A leucine on a loop of the target offered its nonpolar side chain to two helices of an 85-residue minibinder. The target was a transposase helix-turn-helix domain-containing protein from Gammaproteobacteria. All structures and binding changes described here were computed, not measured.

Target sequence: MLSYEDVKQKPKTLMAMTSLKASEFEELLVSFAATWDEETGRNLTKGGRPPIIASMADRLLFILFYLKTYPLQEVIAHLFGMSQPQANFTIHRLSRVLNKTLDARGHKPPGSPRRCCPGWSRRRGRTWA

Starting binder: MSEEEEEKKEFRYRIYLRNVKVIGILYDFISDDLKEEKKEKLKKEIKEFFREVLEKIDKNEISDKELSKAFKDMVKKAKEVYKNN

Structure prediction before any mutation:
């Protein structure tokens, strides 16, 4: 399956999937992980659905890739080793976490995950627009 | 051709283009690690797949469900080639 560990070794692939080089991805990953932990630590849905993707880096890779390329959900599901219903759930959950991550950094989200608007990654210069 | 059929065809072209790009990214990711014979064989298979799917869209001979399955199956094939390298 696709993993950040493997994709990181190929900078052109990482850029194509995420619009980020590894240093930028890993910087965002710190904030994304903090947001994920905060949401999980609150236990707002203690009996909620367990995460499909175990690795934090793979979670971020998944959602950045989806937002940049907007593939068929069947396609991204297979790439990351899940069913299409699981991919749909994962897209919605990770989009919410990513939106909160961007809000905490003082950025506005680029739009809903279904908008085919991966450009917020390209708008990540030194400040978000 | 009806207006509704033209709209469905345009939607399928958009889906096609997005997933062609995704398969291109996947191919570039795996091809650096493939033996040259496997690399050329996979490249030819992907090109033929793209041609066949586009022809079916042009002729209105593919449903949304069939299009989704076709791209999933091509991705599955590419991953199996990589895994078995």
């Amino acid at each position: 399956m696709l993993s950040y560990e493997d994709v990181k070794q190929k900078p052109k692939t990482l850029m194509a999937m995420t619009s980020l080089k590894a240093s930028e991805f890993e910087e965002l990953l710190v904030s994304f992980a903090a947001t994920w932990d905060e949401e999980t630590g609150r236990n707002l849905t203690k009996g909620g659905r367990p995460p499909i993707i175990a690795s934090m880096a793979d979670r971020l890779l998944f959602i950045l890739f989806y937002l940049k390329t907007y593939p068929l959900q069947e396609v991204i599901a297979h790439l990351f080793g899940m069913s299409q219903p699981q991919a749909n759930f994962t897209i919605h959950r990770l989009s919410r976490v990513l939106n909160k991550t961007l809000d905490a950094r003082g950025h506005k989200p680029p739009g809903s995950p279904r908008r085919c608007c991966p450009g917020w990654s390209r708008r990540r210069g030194r400040t978000w627009a | 051709m009806s207006e509704e059929e033209e709209e469905k065809k345009e939607f399928r072209y958009r889906i096609y283009l997005r997933n062609v790009k995704v398969i291109g990214i996947l191919y570039d990711f795996i091809s650096d690690d493939l033996k040259e014979e496997k690399k050329e064989k996979l490249k030819k298979e992907i090109k033929e797949f793209f041609r066949e799917v586009l022809e079916k869209i042009d002729k209105n001979e593919i449903s949304d469900k069939e299009l989704s399955k076709a791209f999933k199956d091509m991705v599955k094939k590419a991953k199996e080639v990589y895994k078995n390298n």

That leucine, target L72, met binder I15 and N19 from helix 1 and S68 and F71 from helix 3. Helix 1 continued toward target K10 and T13, while helix 3 ran past target E74, H78 and L79. Substitutions below always refer to the binder, and the starting design served as the first lead.

## Variant 1: position 18

Applied to this binder, R18->Q was predicted to be highly detrimental to binding. R18 in helix 1 had rested against target Y70, and with glutamine no reliable complex emerged. Arginine's length and flat, charged tip may suit an aromatic ring better than a shorter, neutral amide does.

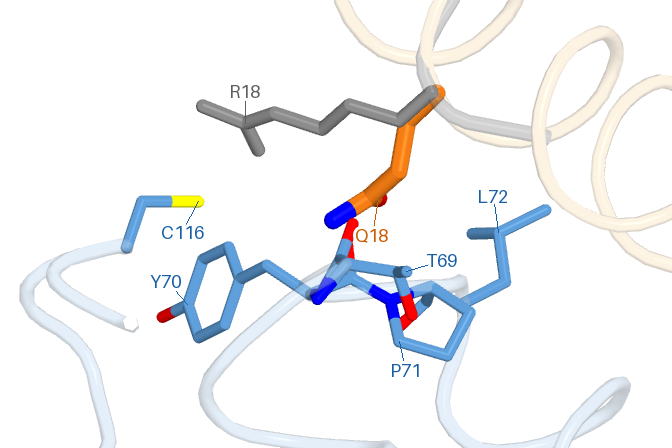
R18->Q is laid onto the lead's pose near target T69, Y70 and P71, with the old side chain gray, the new one orange and target residues blue. These views use one predicted model apiece and draw its polar contacts as dashes; some don't hold up in repeat predictions, and the text doesn't count them.

## Variant 2: positions 18, 29 and 75

The form carrying R18->S, F29->L and V75->L was expected to grip the target far less tightly. It had no dependable pose. The substitutions shortened the partner of target Y70, removed a ring lying against target L2, D6, V7, K10 and T13, and enlarged the residue facing target V75 and L79. Their effects could not be separated.

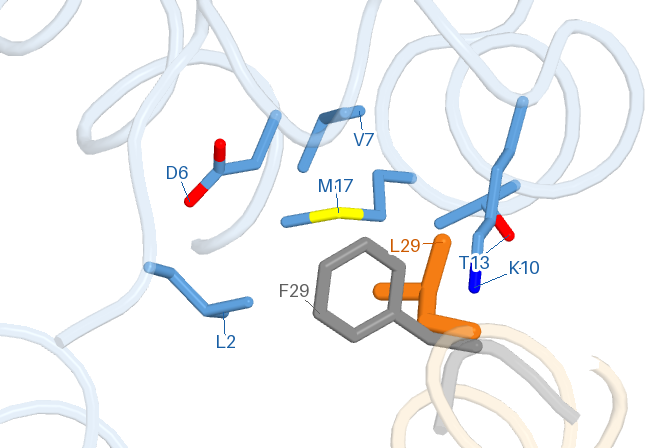
F29->L is overlaid on the lead's pose among target L2, D6, V7, K10 and T13.

## Variant 3: positions 18, 71 and 76

There was reason to expect that R18->S, F71->L and K76->I made binding much weaker. The original residues had touched target Y70, L72 and H78, respectively, and the variant could not be placed with confidence. Losing R18 again was a plausible cause, though the other two substitutions may have contributed.

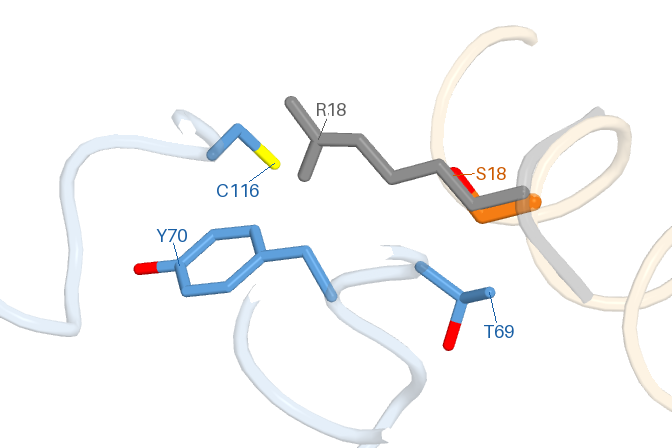
R18->S is overlaid on the lead's pose beside target T69 and Y70.

## Variant 4: position 79

With K79->Q, predicted binding improved. The helix 3 lysine had leaned on target H78 and L79 and hydrogen-bonded to the H78 backbone. Glutamine instead bonded to the histidine's side chain. An amide can both donate and accept hydrogen bonds, which may make it a better partner for that ring. This variant became the current lead.

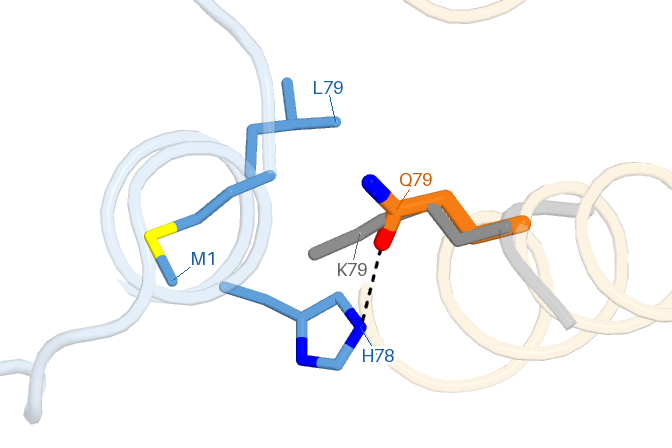
K79->Q is shown with target M1, H78 and L79.

## Variant 5: positions 22, 29 and 33

Together, V22->A, F29->Y and D33->Q were predicted to be very harmful to binding. No trustworthy pose was found. Alanine offered less to the patch of target F65, T69 and P71 that valine had covered, tyrosine added a hydroxyl near target K10, and glutamine could not keep D33's salt bridge to that lysine. Any of these could have mattered.

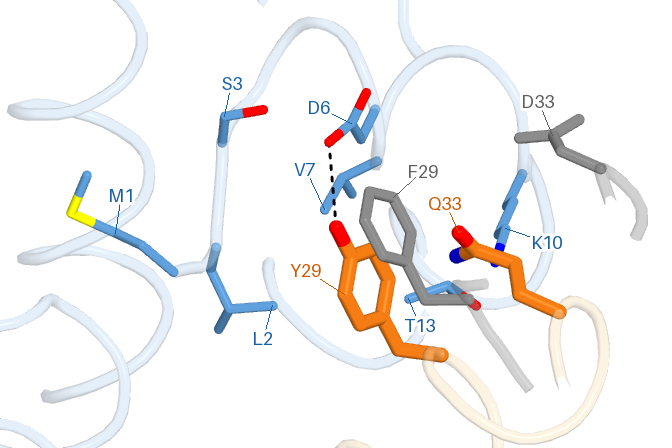
F29->Y and D33->Q are shown near target D6, V7, K10 and T13.

## Variant 6: position 75

The V75->I form held the target less tightly in the prediction. In the current lead, the valine touched target L79. Isoleucine also reached target V75 and H78, but binder N19 lost contact with target P71. The extra bulk may have disturbed the seating of helix 1.

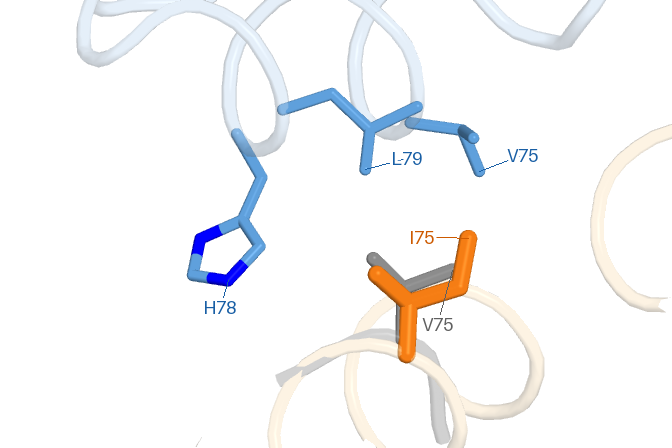
V75->I is shown against target V75, H78 and L79.

## Variant 7: position 72

K72->R was expected to make binding neither stronger nor weaker. Arginine kept the lysine's packing and salt bridge with target E74, suggesting that either long, positive side chain served. Small packing gains at binder V75 and Q79 brought no clear benefit, and the lead kept lysine.

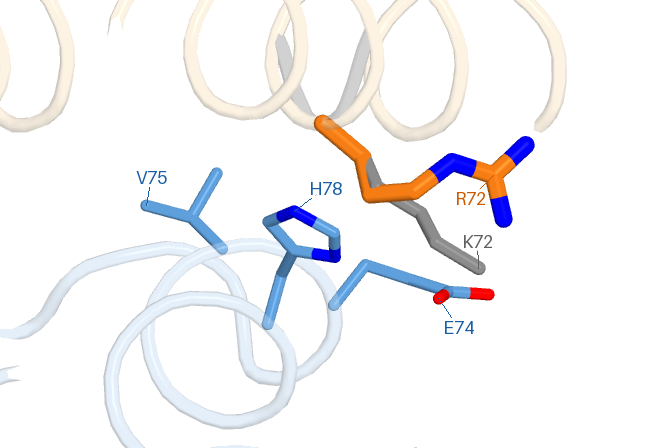
K72->R is shown near target E74, V75 and H78.

## Variant 8: position 26

As for L26->Y, computed binding was essentially unaffected. The helix 1 leucine had touched target L79, and the longer tyrosine reached target L2 as well. Binder Q79 also gained packing against target H78 and L79 and a hydrogen bond to the H78 backbone. The ring evidently fitted, but it was not adopted here.

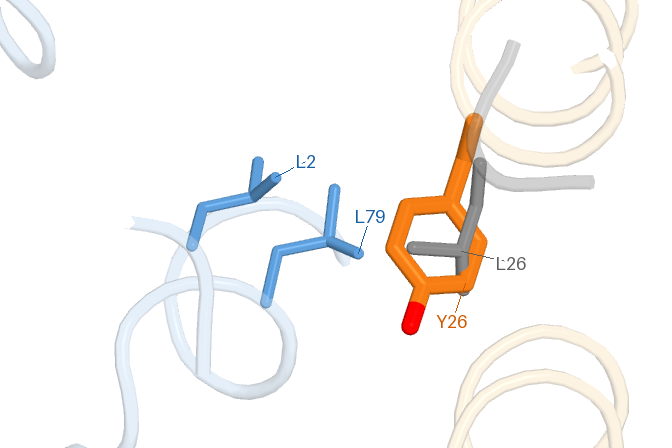
L26->Y is shown with target L2 and L79.

## Variant 9: position 67

In this binder, L67->F was predicted to be neutral. The helix 3 leucine had only grazed target L72, whereas phenylalanine settled against it. Meanwhile binder S68 traded its contact with that leucine for one with target E74, so gain and loss may have cancelled. The current lead stood.

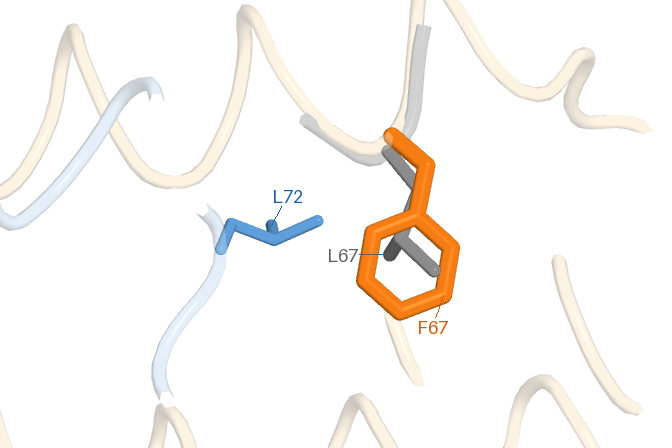
L67->F is shown beside target L72.

## Variant 10: positions 72, 75 and 76

The form with K72->Y, V75->Y and K76->N was modelled as gripping far less tightly. It yielded no credible complex. Helix 3 gave up the charge that paired with target E74 and the long side chain lying along target H78. It also carried a large ring where even isoleucine had been unfavorable.

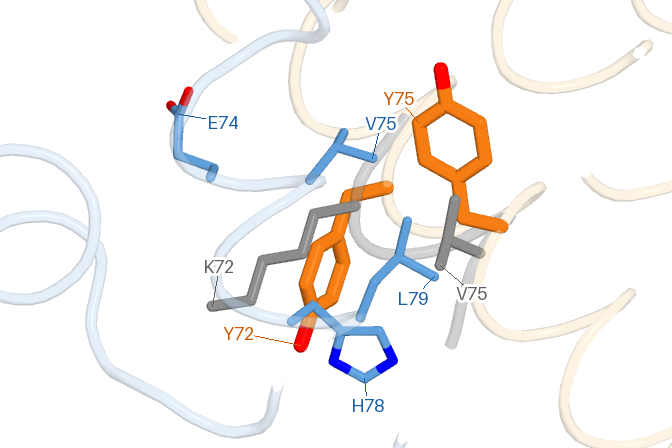
K72->Y and V75->Y are shown near target E74, V75, H78 and L79.

## Variant 11: positions 25, 29 and 79

The calculation suggested that I25->Y, F29->Q and Q79->D made binding much weaker. The binder's placement became uncertain. Tyrosine may have crowded target A16, glutamine removed the ring beside target K10 and T13, and aspartate may have been too short to bond with target H78.

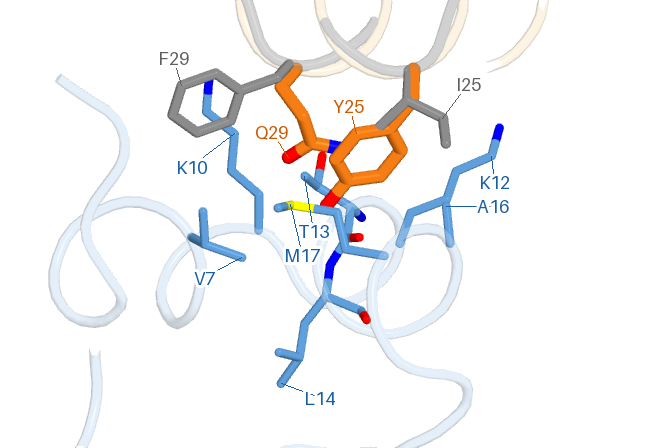
I25->Y and F29->Q are overlaid on the lead's pose near target K10, T13, A16 and M17.

## Variant 12: positions 26, 29 and 48

With L26->Y, F29->H and E48->K, predicted binding improved. Histidine kept the old ring's contacts with target D6, V7, K10 and T13 and the backbone hydrogen bond to K10, while adding a hydrogen bond to T13. It no longer reached target L2, but Y26 did, and binder Q79 regained the contacts seen in variant 8. Position 48, in helix 2, had no lasting target contact before or after.

Since L26->Y alone had been neutral, a polar ring at this partly polar site was an attractive explanation, although F29->H was not tested alone. All three substitutions entered the current lead.

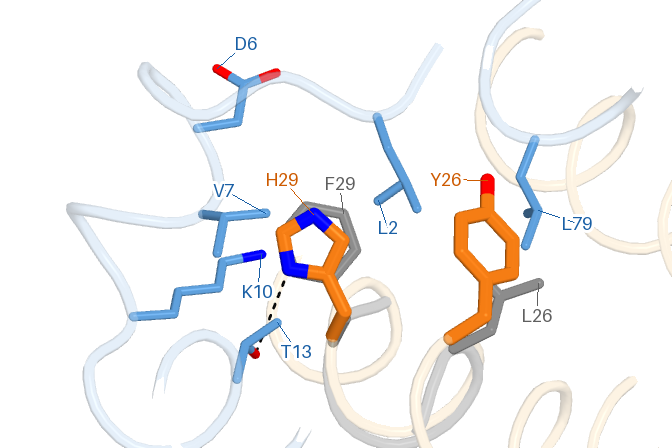
F29->H and L26->Y are shown with target L2, D6, V7, K10, T13 and L79.

## Variant 13: positions 22, 26 and 75

Applied together, V22->L, Y26->F and V75->I were predicted to be detrimental. Leucine added target L79 to the valine's partners, phenylalanine lost target L2, and isoleucine touched the same residues as before. Despite some new contacts elsewhere, binder H29 lost its hydrogen bond to target T13, and binder Q79 lost its bond to the target H78 backbone. Added bulk may have displaced these polar pairings.

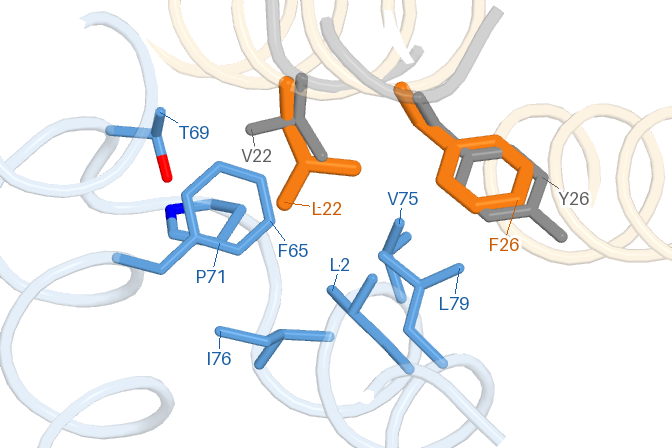
V22->L and Y26->F are shown near target L2, F65, T69, P71 and L79.

## Variant 14: positions 19, 68 and 71

The form bearing N19->L, S68->H and F71->K was expected to hold the target far more loosely. No convincing pose remained. All three positions had surrounded target L72. Leucine could not reproduce N19's hydrogen bond to that residue's backbone, histidine added bulk, and lysine put a charge beside its nonpolar side chain.

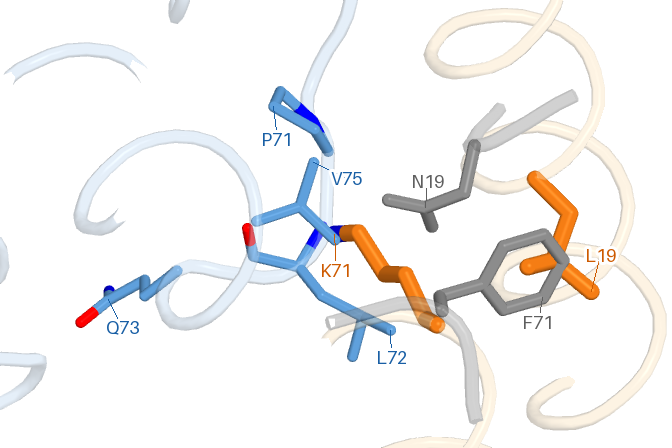
N19->L and F71->K are overlaid on the lead's pose near target P71, L72 and Q73.

## Variant 15: position 75

There was reason to expect weaker binding from V75->L. Leucine met target V75, H78 and L79 just as valine had, but binder Q79 stopped packing against the latter two. As with isoleucine, a single extra carbon seemed to cost contacts elsewhere.

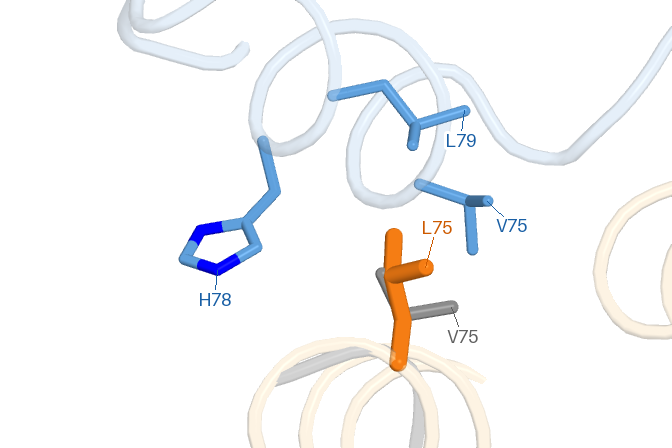
V75->L is shown against target V75, H78 and L79.

## Variant 16: positions 18, 29 and 33

With R18->E, H29->Y and D33->E, computed binding suffered greatly. Glutamate 18 only brushed target T69 and Y70, where arginine had packed on the ring. Tyrosine 29 reached target L2 but lacked the hydrogen bond to target T13. Glutamate 33 preserved the salt bridge to target K10, so the first two substitutions were the likelier causes.

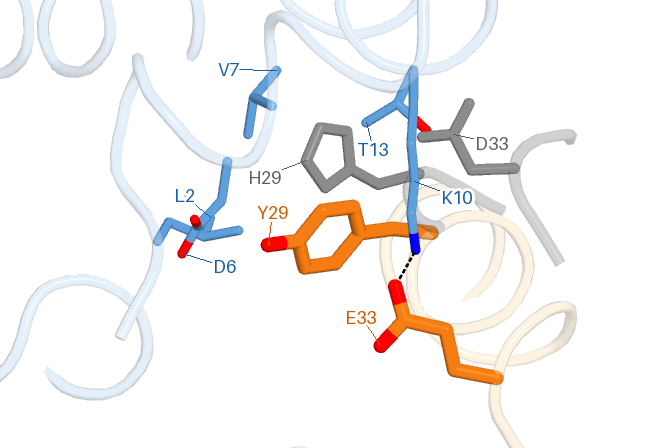
H29->Y and D33->E are shown with target L2, D6, V7, K10 and T13.

## Variant 17: positions 27, 37 and 77

Y27->F, E37->K and K77->Y were together predicted to be strongly detrimental. None of these positions, one in each helix, touched the target consistently before or after. Yet the pose shifted, breaking binder N19's contact with target P71, S68's with target L72, and H29's hydrogen bond to target T13. Direct contacts did not explain the shift.

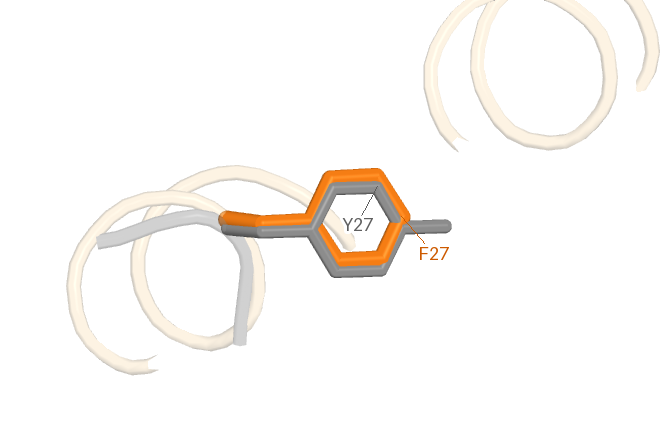
Y27->F is shown with no target residue close enough to draw.

## Variant 18: positions 25, 26 and 76

The form with I25->L, Y26->T and K76->Q had a far weaker predicted grip. Its docking was unreliable. Leucine reshaped the side chain that met target A16 and F65, threonine was probably too short to span target L2 and L79, and glutamine replaced the lysine along target H78. No single cause could be assigned.

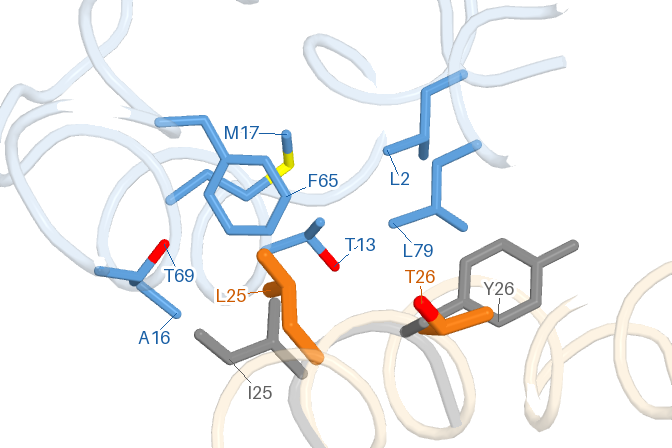
I25->L and Y26->T are overlaid on the lead's pose near target L2, A16, F65 and L79.

## Variant 19: position 68

S68->N was expected to leave binding about as strong as before. Asparagine kept the serine's contact with target L72 and added one with target E74. Either small polar residue appeared to fit, and the lead kept serine.

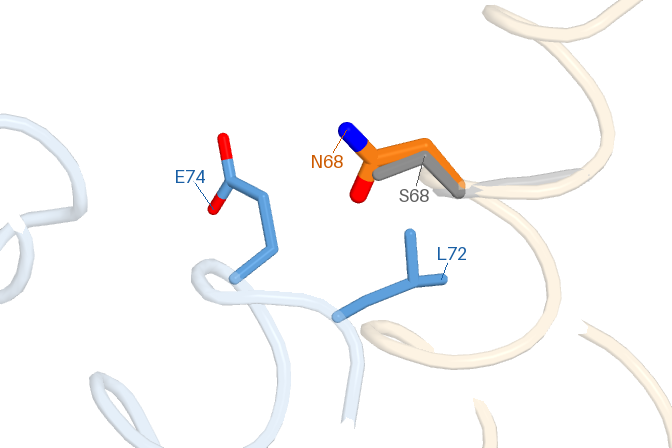
S68->N is shown beside target L72 and E74.

## What the predictions favored

The best design was variant 12, which carried L26->Y, F29->H, E48->K and K79->Q. It had a confidently modelled interface and was predicted to bind better than the start.

Final binder: MSEEEEEKKEFRYRIYLRNVKVIGIYYDHISDDLKEEKKEKLKKEIKKFFREVLEKIDKNEISDKELSKAFKDMVKKAQEVYKNN

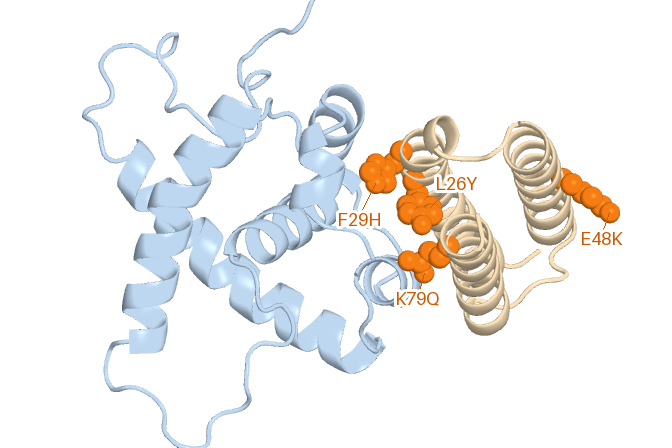
The final complex is shown with the target pale blue, the binder pale orange and the substituted side chains as orange spheres.

Along helix 1, the predictions favored arginine at 18 against target Y70, since every variant without it fared far worse. The best design also placed nonpolar V22 and I25 against target F65, and Y26 across target L2 and L79, though leucine at 26 had done about as well. Histidine at 29 and an acid at 33 supplied polar partners for target T13 and K10. Target L72 was enclosed by binder I15, F71, a small polar residue at 68, and N19 with its hydrogen bond to the target backbone. Support for these residues came largely from contacts and combined substitutions.

Along helix 3, single substitutions favored compact valine at 75 and glutamine at 79 beside target H78, and allowed either lysine or arginine at 72 opposite target E74. The predictions argued against enlarging position 75, replacing R18, or assuming that residues outside the interface were free to change. Extra packing alone brought no predicted gain, whereas both improvements came with a new side-chain hydrogen bond.